The target is a MarR family transcriptional regulator from Bacteroidia, or possibly one domain of it. Its site is largely helical, with a hydrophobic patch bordered by polar and charged side chains. The binder is a 68-residue minibinder of three helices.

Target sequence: MKNDQEHIQKSAGRYISELSRAAHVYFKYEFKQYGIGHAQIITLLFISRNEGLSQLELGTLLNLDKSSVTSQLSLLESNGFILRKKSETDGRILQLFITHKTKTLLEPLKHVFSNWTETLLKGFSEIERNILFDYFERMRSNAKDKLTQLKQDD

Starting binder: DDDFFLFLFADKAYDIVEDLLENDDPEKAVDVVKLFRRILENNDPSPEDVEELEELSERLESFIRRRR

Co-folded model of the target and the binder:
């Protein structure tokens, strides 16, 4: 009786959606203290991992149109997060680099991401954590297989 | 730890590939394949990240070959 009610009430999709919304709220609050938005953090991560990228290449990686990239980069540059330098081989191309200001943010930002994991896993033993991540990987694989099937049938 | 960047990139990469295939843009597809490989080379990806991004790159390369 209780097992039937628990089975009916449990949905993987519901838990995933609720945790995703919680993560979004958590990151919004954590990033706010640095005075930068979520999209700006993502842009800074891309530049920091790939310094020397052109503005065009960044727009491609972020899947953003030219005006959106221009607006984001102008804001980041004016706030001291990035530098844009002309390419030595083609002066029409601007290459992107992070500043020292951004470099000092990278470790705090890593802690924001890792702290979310520790928050979710509070009270779990090391064995429980290992099993949980195995389950996550199995679910990810099942989802990938299903999506691949659907694309082939389409 | 460092998988978060590659996770975000893989999500974007999927959208980029779908857009390129829908818009039939082989010149951009060539540029995107080069960019995906630069990202993989520079970011110490997991085997799973490599597999996912290589699958997307192969879809683009197949598309490019069919256009010739």
């Amino acid at each position: 009786m209780k097992n039937d009610q628990e089975h009916i009430q449990k949905s993987a999709g519901r838990y995933i959606s609720e945790l995703s919304r919680a993560a979004h709220v958590y990151f919004k609050y954590e990033f706010k203290q640095y005075g930068i938005g979520h999209a700006q953090i993502i842009t800074l991560l891309f530049i920091s991992r790939n310094e020397g990228l052109s503005q065009l290449e960044l727009g491609t990686l972020l899947n953003l149109d030219k005006s959106s990239v221009t607006s984001q980069l102008s804001l980041l540059e004016s706030n001291g997060f990035i530098l844009r330098k002309k390419s030595e081989t083609d002066g029409r191309i601007l290459q992107l680099f992070i500043t020292h200001k951004t470099k000092t943010l990278l470790e705090p930002l890593k802690h924001v991401f890792s702290n979310w994991t520790e928050t979710l896993l509070k009270g779990f033993s090391e064995i429980e954590r290992n099993i949980l991540f195995d389950y996550f990987e199995r679910m990810r694989s099942n989802a990938k297989d299903k999506l691949t099937q659907l694309k082939q049938d389409d | 730890d460092d998988d978060f960047f590659l996770f975000l990139f893989a999500d974007k990469a999927y959208d980029i590939v779908e857009d390129l295939l829908e818009n039939d843009d082989p010149e951009k597809a060539v540029d995107v394949v080069k960019l995906f490989r630069r990202i993989l080379e520079n970011n110490d990806p997991s085997p799973e990240d490599v597999e996912e991004l290589e699958e997307l790159s192969e879809r683009l390369e197949s598309f490019i070959r069919r256009r010739r």

In the starting model, the binder's first helix lays Phe4, Phe5, Leu8, Phe9 and Ile16 across target Phe113, Ile42, Phe46 and Leu61. The second helix meets target Glu57, Thr60 and Leu61, and the third lies beside target Lys144 and Lys151.

Every structure and binding verdict here comes from computation, with nothing measured in the laboratory. Each round mutates the incumbent, the best design so far, and is judged against it. Residues are the binder's unless identified as the target's.

Round 1 makes p.Glu48Ala, and predicted binding is essentially unchanged. Glu48, on the third helix, has no steady partner on the target, and alanine only grazes target Glu137. The carboxylate appears to contribute little, and the starting design remains the incumbent.

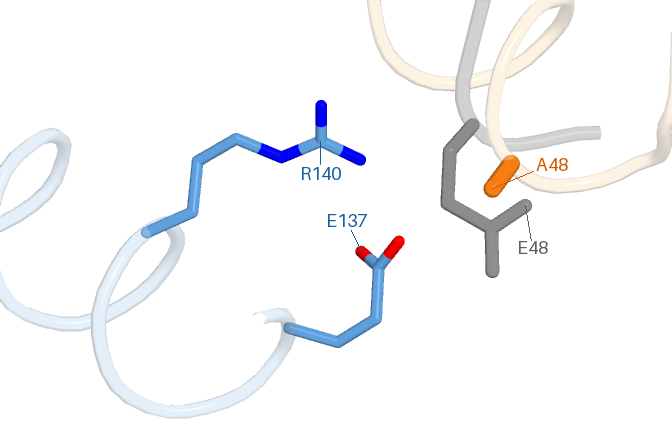
Binder p.Glu48Ala is shown near target Glu137 and Arg140, with the old side chain gray, the new one orange and target residues blue. Dashes in these pictures mark polar contacts in a single prediction; the text follows the consensus of the predictions, so the two can differ.

Round 2 tries p.Phe5Asp, which is predicted to weaken binding. Phe5, early in the first helix, rests against target Phe46 and Arg49, whereas the aspartate variant cannot be placed reliably. In this arrangement, a small charged group probably cannot replace the ring's nonpolar cover of target Phe46. The mutation is dropped.

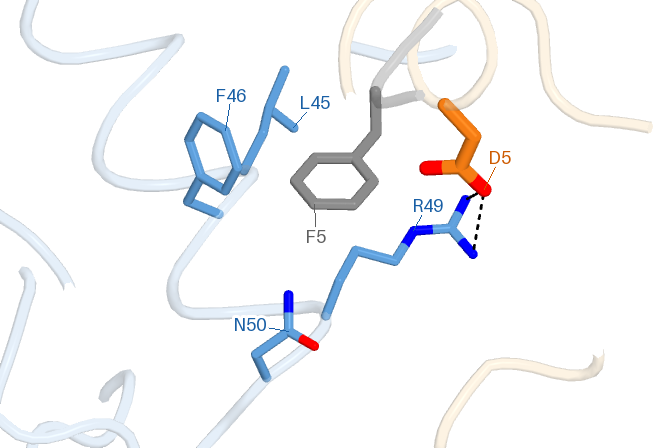
Binder p.Phe5Asp is shown with target Leu45, Phe46, Arg49 and Asn50.

In round 3, p.Asp1Ser/p.Asn42Lys/p.Arg59Glu reduces predicted binding. Terminal Asp1 has no lasting contact, Asn42 on the second helix brushes target Asn50, and Arg59 on the third sits near the like charge of target Lys151. Reversing that charge looks favorable, yet no dependable complex emerges. The old contacts do not explain the loss, and the set is discarded.

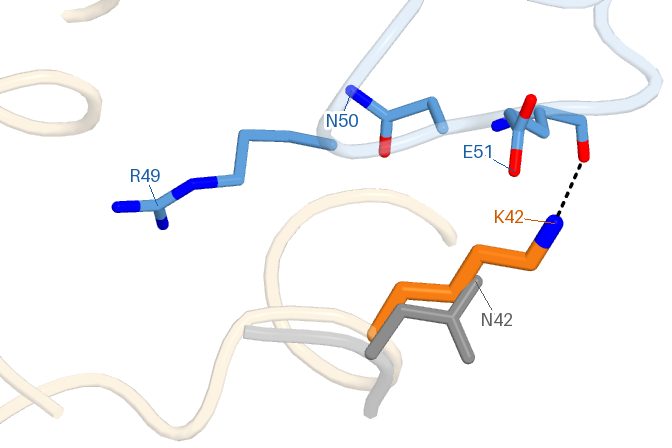
Binder p.Asn42Lys is shown with target Arg49, Asn50 and Glu51.

Round 4 introduces p.Ile16Glu/p.Asp19Leu/p.Glu48Ser, with a strongly negative predicted effect. On the first helix, Ile16 lies against target Leu61 and Asn63, and Asp19 hydrogen-bonds to that asparagine; Glu48 is free. The variant's placement is uncertain. Putting charge beside a leucine while removing a hydrogen-bonding group could be costly, but the mutations cannot be separated, and none is kept.

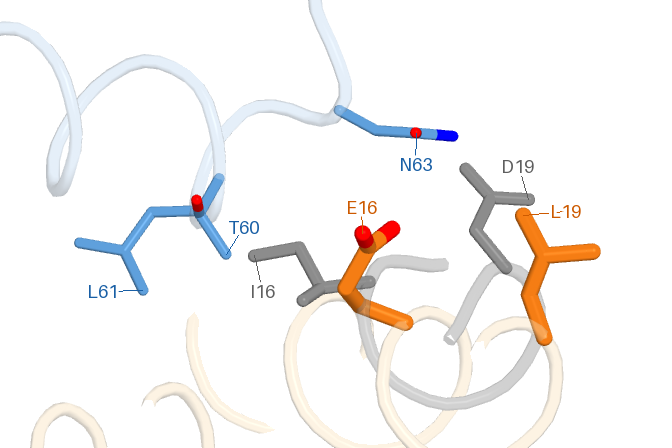
Binder p.Ile16Glu/p.Asp19Leu is shown with target Thr60, Leu61 and Asn63.

With p.Leu8Ile in round 5, predicted binding is improved. Leu8, on the first helix, contacts target Ile42; isoleucine keeps that contact and also reaches target Phe46. The side chains are equal in size, so branching closer to the backbone presumably fits this hydrophobic patch better. The variant becomes the incumbent.

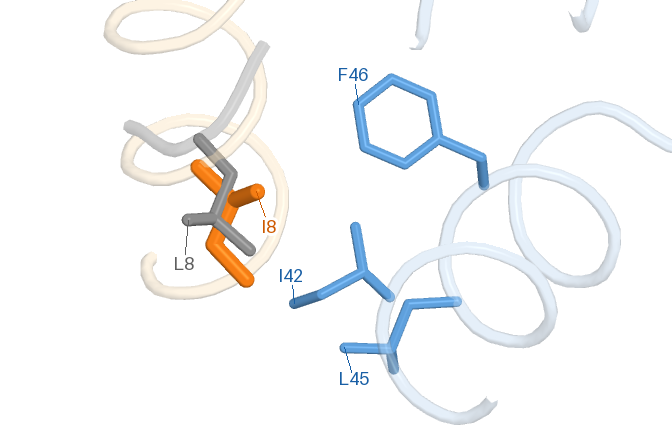
Binder p.Leu8Ile is shown with target Ile42, Leu45 and Phe46.

Round 6 tests p.Ile16Ser, and predicted binding falls sharply. Isoleucine covers target Leu61 and Asn63, while the serine variant finds no well-defined position on the target. The incumbent, which stays, seems to depend on nonpolar bulk here in its present orientation.

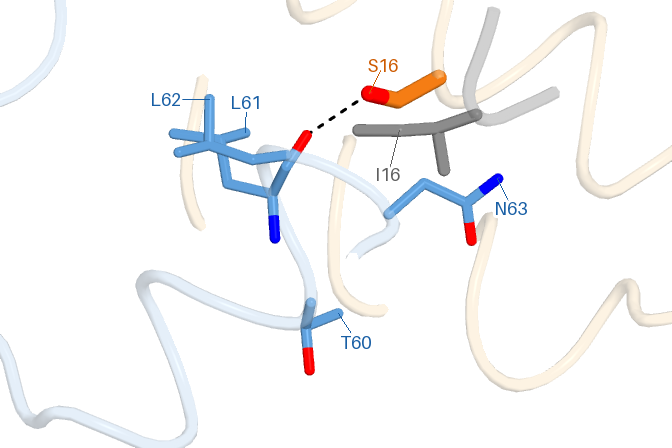
Binder p.Ile16Ser is shown with target Thr60, Leu61, Leu62 and Asn63.

Round 7 makes p.Leu35Ile, and the predicted effect is negative. Leu35, on the second helix, touches target Glu57, Thr60 and Leu61; isoleucine lets go of the threonine. Ile16 also loses target Asn63, and Asn43 loses its hydrogen bond to target Asn50. The altered branching may unsettle the fit in this background, so leucine stays.

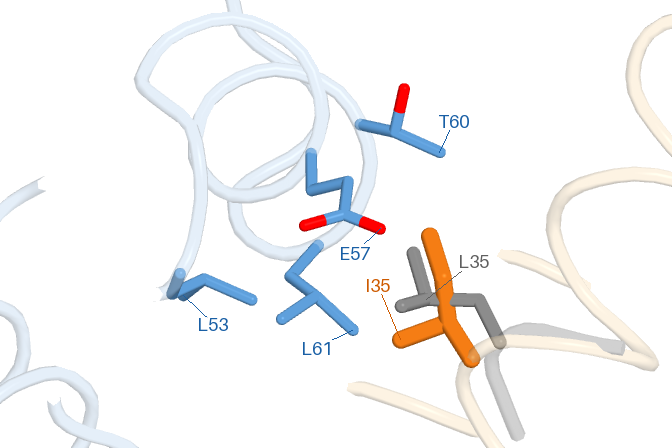
Binder p.Leu35Ile is shown with target Leu53, Glu57, Thr60 and Leu61.

In round 8, p.Asp2Ser/p.Lys12Gln/p.Val32Ala is predicted to weaken binding greatly. In the incumbent, Asp2 has no steady partner, Lys12 on the first helix skims target Phe46, Leu61 and Leu62, and Val32 on the second just reaches target Thr60. The variant has no reliable docking geometry. Such light contacts hardly explain so large a loss, and the set is rejected.

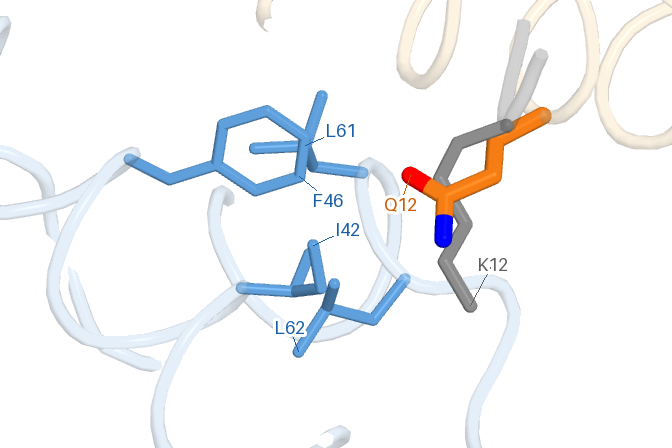
Binder p.Lys12Gln is shown with target Ile42, Phe46, Leu61 and Leu62.

Round 9 brings p.Arg38Tyr, and predicted binding is much reduced. Arg38, on the second helix, forms a salt bridge with target Glu57; with tyrosine, the complex is no longer modelled with confidence. A neutral ring cannot supply that charge pairing, which is the likely cost. Arginine is retained.

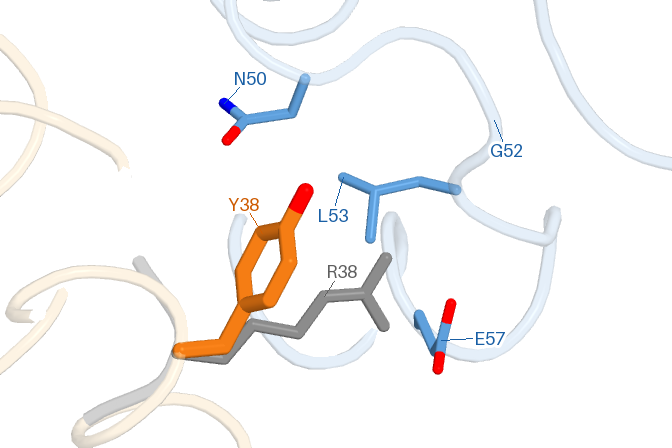
Binder p.Arg38Tyr is shown with target Asn50, Gly52, Leu53 and Glu57.

Round 10 combines p.Phe9Leu/p.Asn23Gln/p.Leu35Ile and is predicted to strengthen binding. On the first helix, Phe9 contacts target Phe46 and Leu61, whereas Leu9 meets target Leu45, Phe46 and Arg49. Gln23 grazes target Asn63, where Asn23 had no steady contact, and Ile35 holds target Glu57, Thr60 and Leu61 as leucine did.

The binder also shifts. Phe5 leaves target Phe46 for target Leu109 and Lys110, Ile8 releases target Ile42, Ile16 releases target Leu61, and Asp2 gains a backbone hydrogen bond to target Arg49. The new seating may be why Ile35 is accommodated here despite its cost in round 7. No single mutation can take the credit, and all three enter the incumbent.

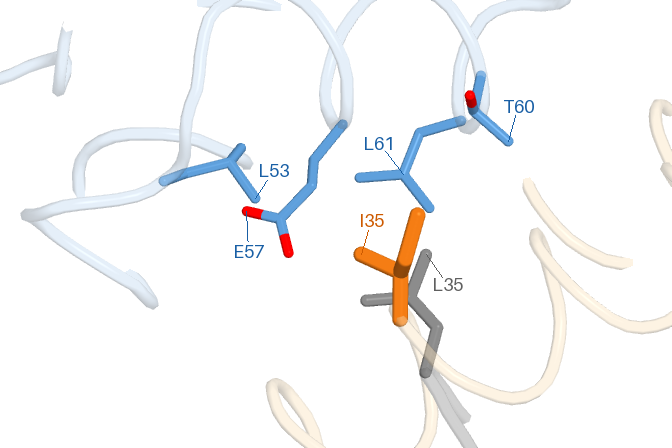
Binder p.Leu35Ile is shown with target Leu53, Glu57, Thr60 and Leu61.

Round 11 takes p.Lys12Gln alone and leaves predicted binding about level. Lysine and glutamine both lie against target Ile42 and Phe46, suggesting that the side chain's carbon stem matters more than its charge. Asp2 loses its hydrogen bond and salt bridge to target Arg49 without evident penalty. The incumbent keeps lysine.

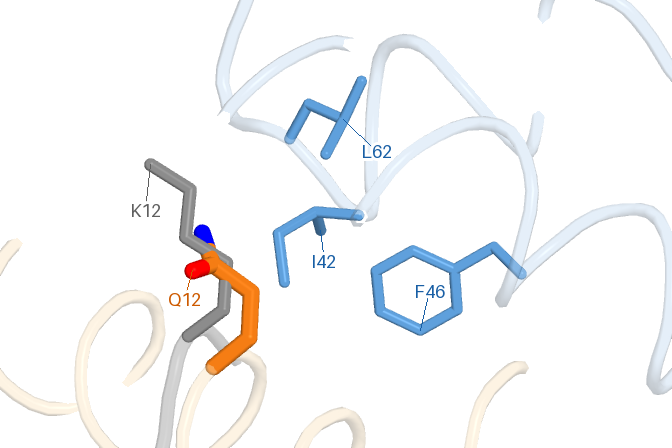
Binder p.Lys12Gln is shown with target Ile42, Phe46 and Leu62.

For p.Lys28Arg in round 12, the predicted effect is neutral. Either residue at this second-helix position hydrogen-bonds to target Asn63, so the two long donors seem interchangeable. Contacts of Lys12, Ile16 and Leu20 with target Ile42, Leu62 and Asn63, respectively, lapse at little apparent cost. The incumbent stands.

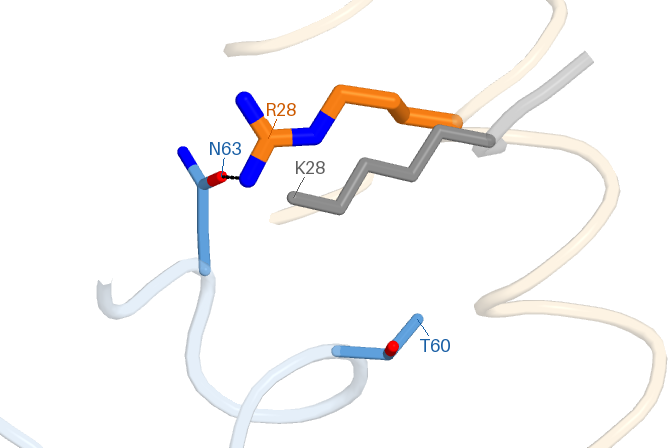
Binder p.Lys28Arg is shown with target Thr60 and Asn63.

Round 13 makes p.Phe36Ala, and predicted binding drops steeply. Phe36 extends from the second helix onto target Phe46, while alanine only brushes target Leu61. Asp2 also loses target Arg49, and a new salt bridge from Glu52 to target Arg140 does not compensate. Removing the ring probably leaves a gap in the hydrophobic interface, and Phe36 stays.

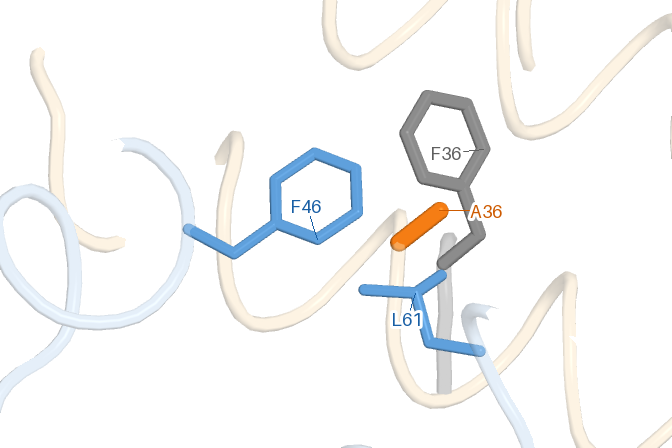
Binder p.Phe36Ala is shown with target Phe46 and Leu61.

In round 14, p.Phe5Asp/p.Ile16Ser/p.Asp19Ala has a positive predicted effect. Phe5 lies among target Leu45, Leu109, Lys110 and Phe113; Asp5 keeps the Leu45 contact and forms a salt bridge with target Arg49. Ser16 trades isoleucine's contacts with target Leu62 and Asn63 for a hydrogen bond to the target's Leu61 backbone. Ala19 grazes target Asn63, where Asp19 no longer had a steady partner, and Lys12 gains target Leu62.

Asp5 and Ser16 each lowered predicted binding when tried alone earlier. Since the shift in round 10, however, these positions no longer cover target Phe46 and Leu61, which may free them for polar interactions. Individual contributions are unresolved, and the whole set is carried forward.

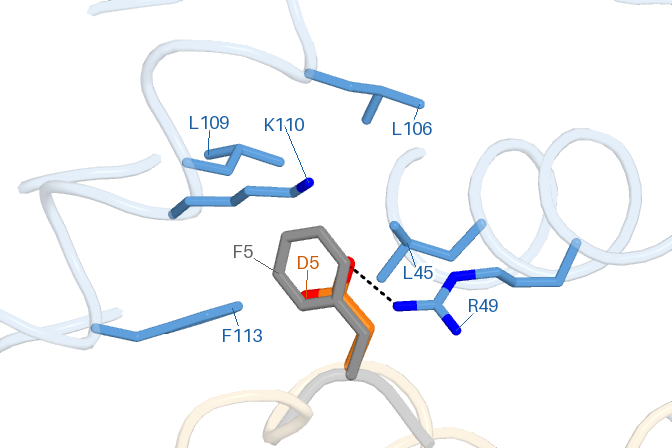
Binder p.Phe5Asp is shown with target Leu45, Arg49, Leu106, Leu109, Lys110 and Phe113.

Round 15 tries p.Phe4Leu/p.Ala19Leu/p.Val32Leu, which greatly reduces predicted binding. Phe4 rests on target Phe27 and Phe113, Ala19 is near target Asn63, and Val32 sits against target Thr60. The variant cannot be docked with certainty. Lost aromatic contact or crowding by the larger side chains at 19 and 32 could be responsible. All are discarded.

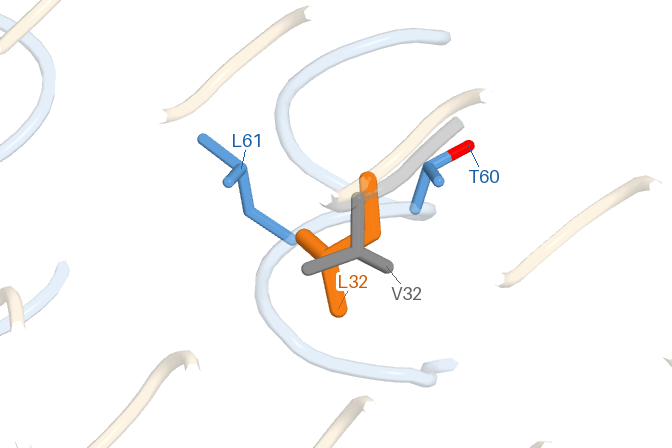
Binder p.Val32Leu, laid onto the earlier design's pose, is shown with target Thr60 and Leu61.

Round 16 isolates p.Val32Ala, and the predicted effect is heavily negative. Valine's contact with target Thr60 gives way to an ill-defined complex. Its branched side chain may fill a snug space or brace the second helix. The same mutation could have contributed in round 8, though that background differed. Valine remains.

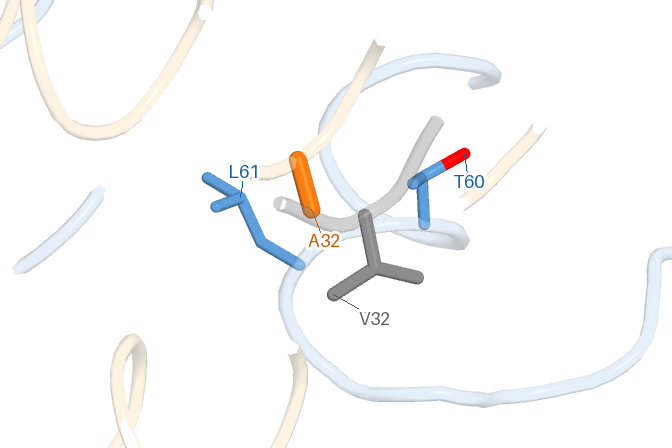
Binder p.Val32Ala is shown with target Thr60 and Leu61.

With p.Ala19Gly/p.Phe36Val/p.Arg38Glu in round 17, predicted binding is far weaker. Ala19 lightly touches target Asn63, Phe36 covers target Phe46, and Arg38 pairs with target Glu57; the variant has no trustworthy placement. Shrinking the ring and setting acid against acid are plausible causes, in line with rounds 13 and 9, and glycine may loosen the helix. The set is rejected.

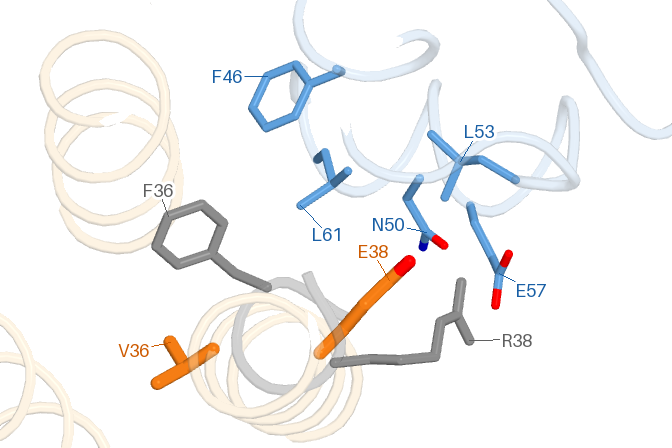
Binder p.Phe36Val/p.Arg38Glu, laid onto the earlier design's pose, is shown with target Phe46, Asn50, Leu53, Glu57 and Leu61.

Round 18 makes p.Leu6Ala/p.Gln23Asn/p.Glu51Pro and is predicted to weaken binding markedly. Leu6 and Gln23 only skim target Arg49 and Asn63, respectively, while Glu51 on the third helix lies along target Lys144 in a salt bridge. The variant's position is unresolved. Proline removes that charge and may distort the helix, but it is not tested alone. The incumbent holds.

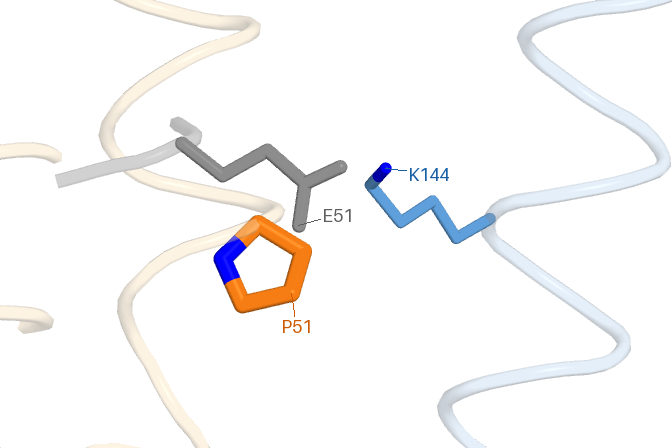
Binder p.Glu51Pro, laid onto the earlier design's pose, is shown with target Lys144.

The best design overall comes from round 14 and carries p.Phe5Asp/p.Leu8Ile/p.Phe9Leu/p.Ile16Ser/p.Asp19Ala/p.Asn23Gln/p.Leu35Ile. Its predicted binding is far better than the starting design's, and its interface is modelled with confidence.

Final binder: DDDFDLFILADKAYDSVEALLEQDDPEKAVDVVKIFRRILENNDPSPEDVEELEELSERLESFIRRRR

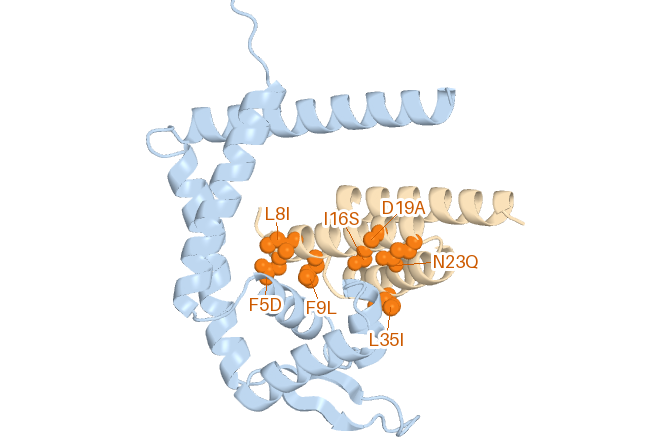
The whole final complex is shown with the target pale blue, the binder pale orange and side chains that differ from the start as orange spheres.

The predictions favor a binder that covers the target's hydrophobic patch, with Phe46 at its center. That calls for an aromatic ring at binder position 36, supported by Leu9, Ile39 and a long side chain at 12, either lysine or glutamine. Phe4 and Ile8 cover target Phe113, while Val32 and Ile35 fit against target Thr60, with Ile35 also reaching target Leu61.

Around this patch, the models favor complementary polar groups, most clearly a positive residue at 38 for target Glu57. The best design also offers Asp3, Asp5 and Asn43 to target Arg49, Glu51 and Glu55 to target Lys144, and Ser16 to the target's Leu61 backbone, although their separate contributions are unknown. Positions 28 and 48 tolerate the single substitutions tried.

The predictions argue against shrinking Phe36 or Val32, against removing the positive charge at 38 and, less certainly, against proline in the third helix. Asp5, Ser16 and Ile35 should not be transplanted singly without checking the fit: each is unfavorable alone in an earlier background and is favored only as part of a combination, in the shifted binding orientation.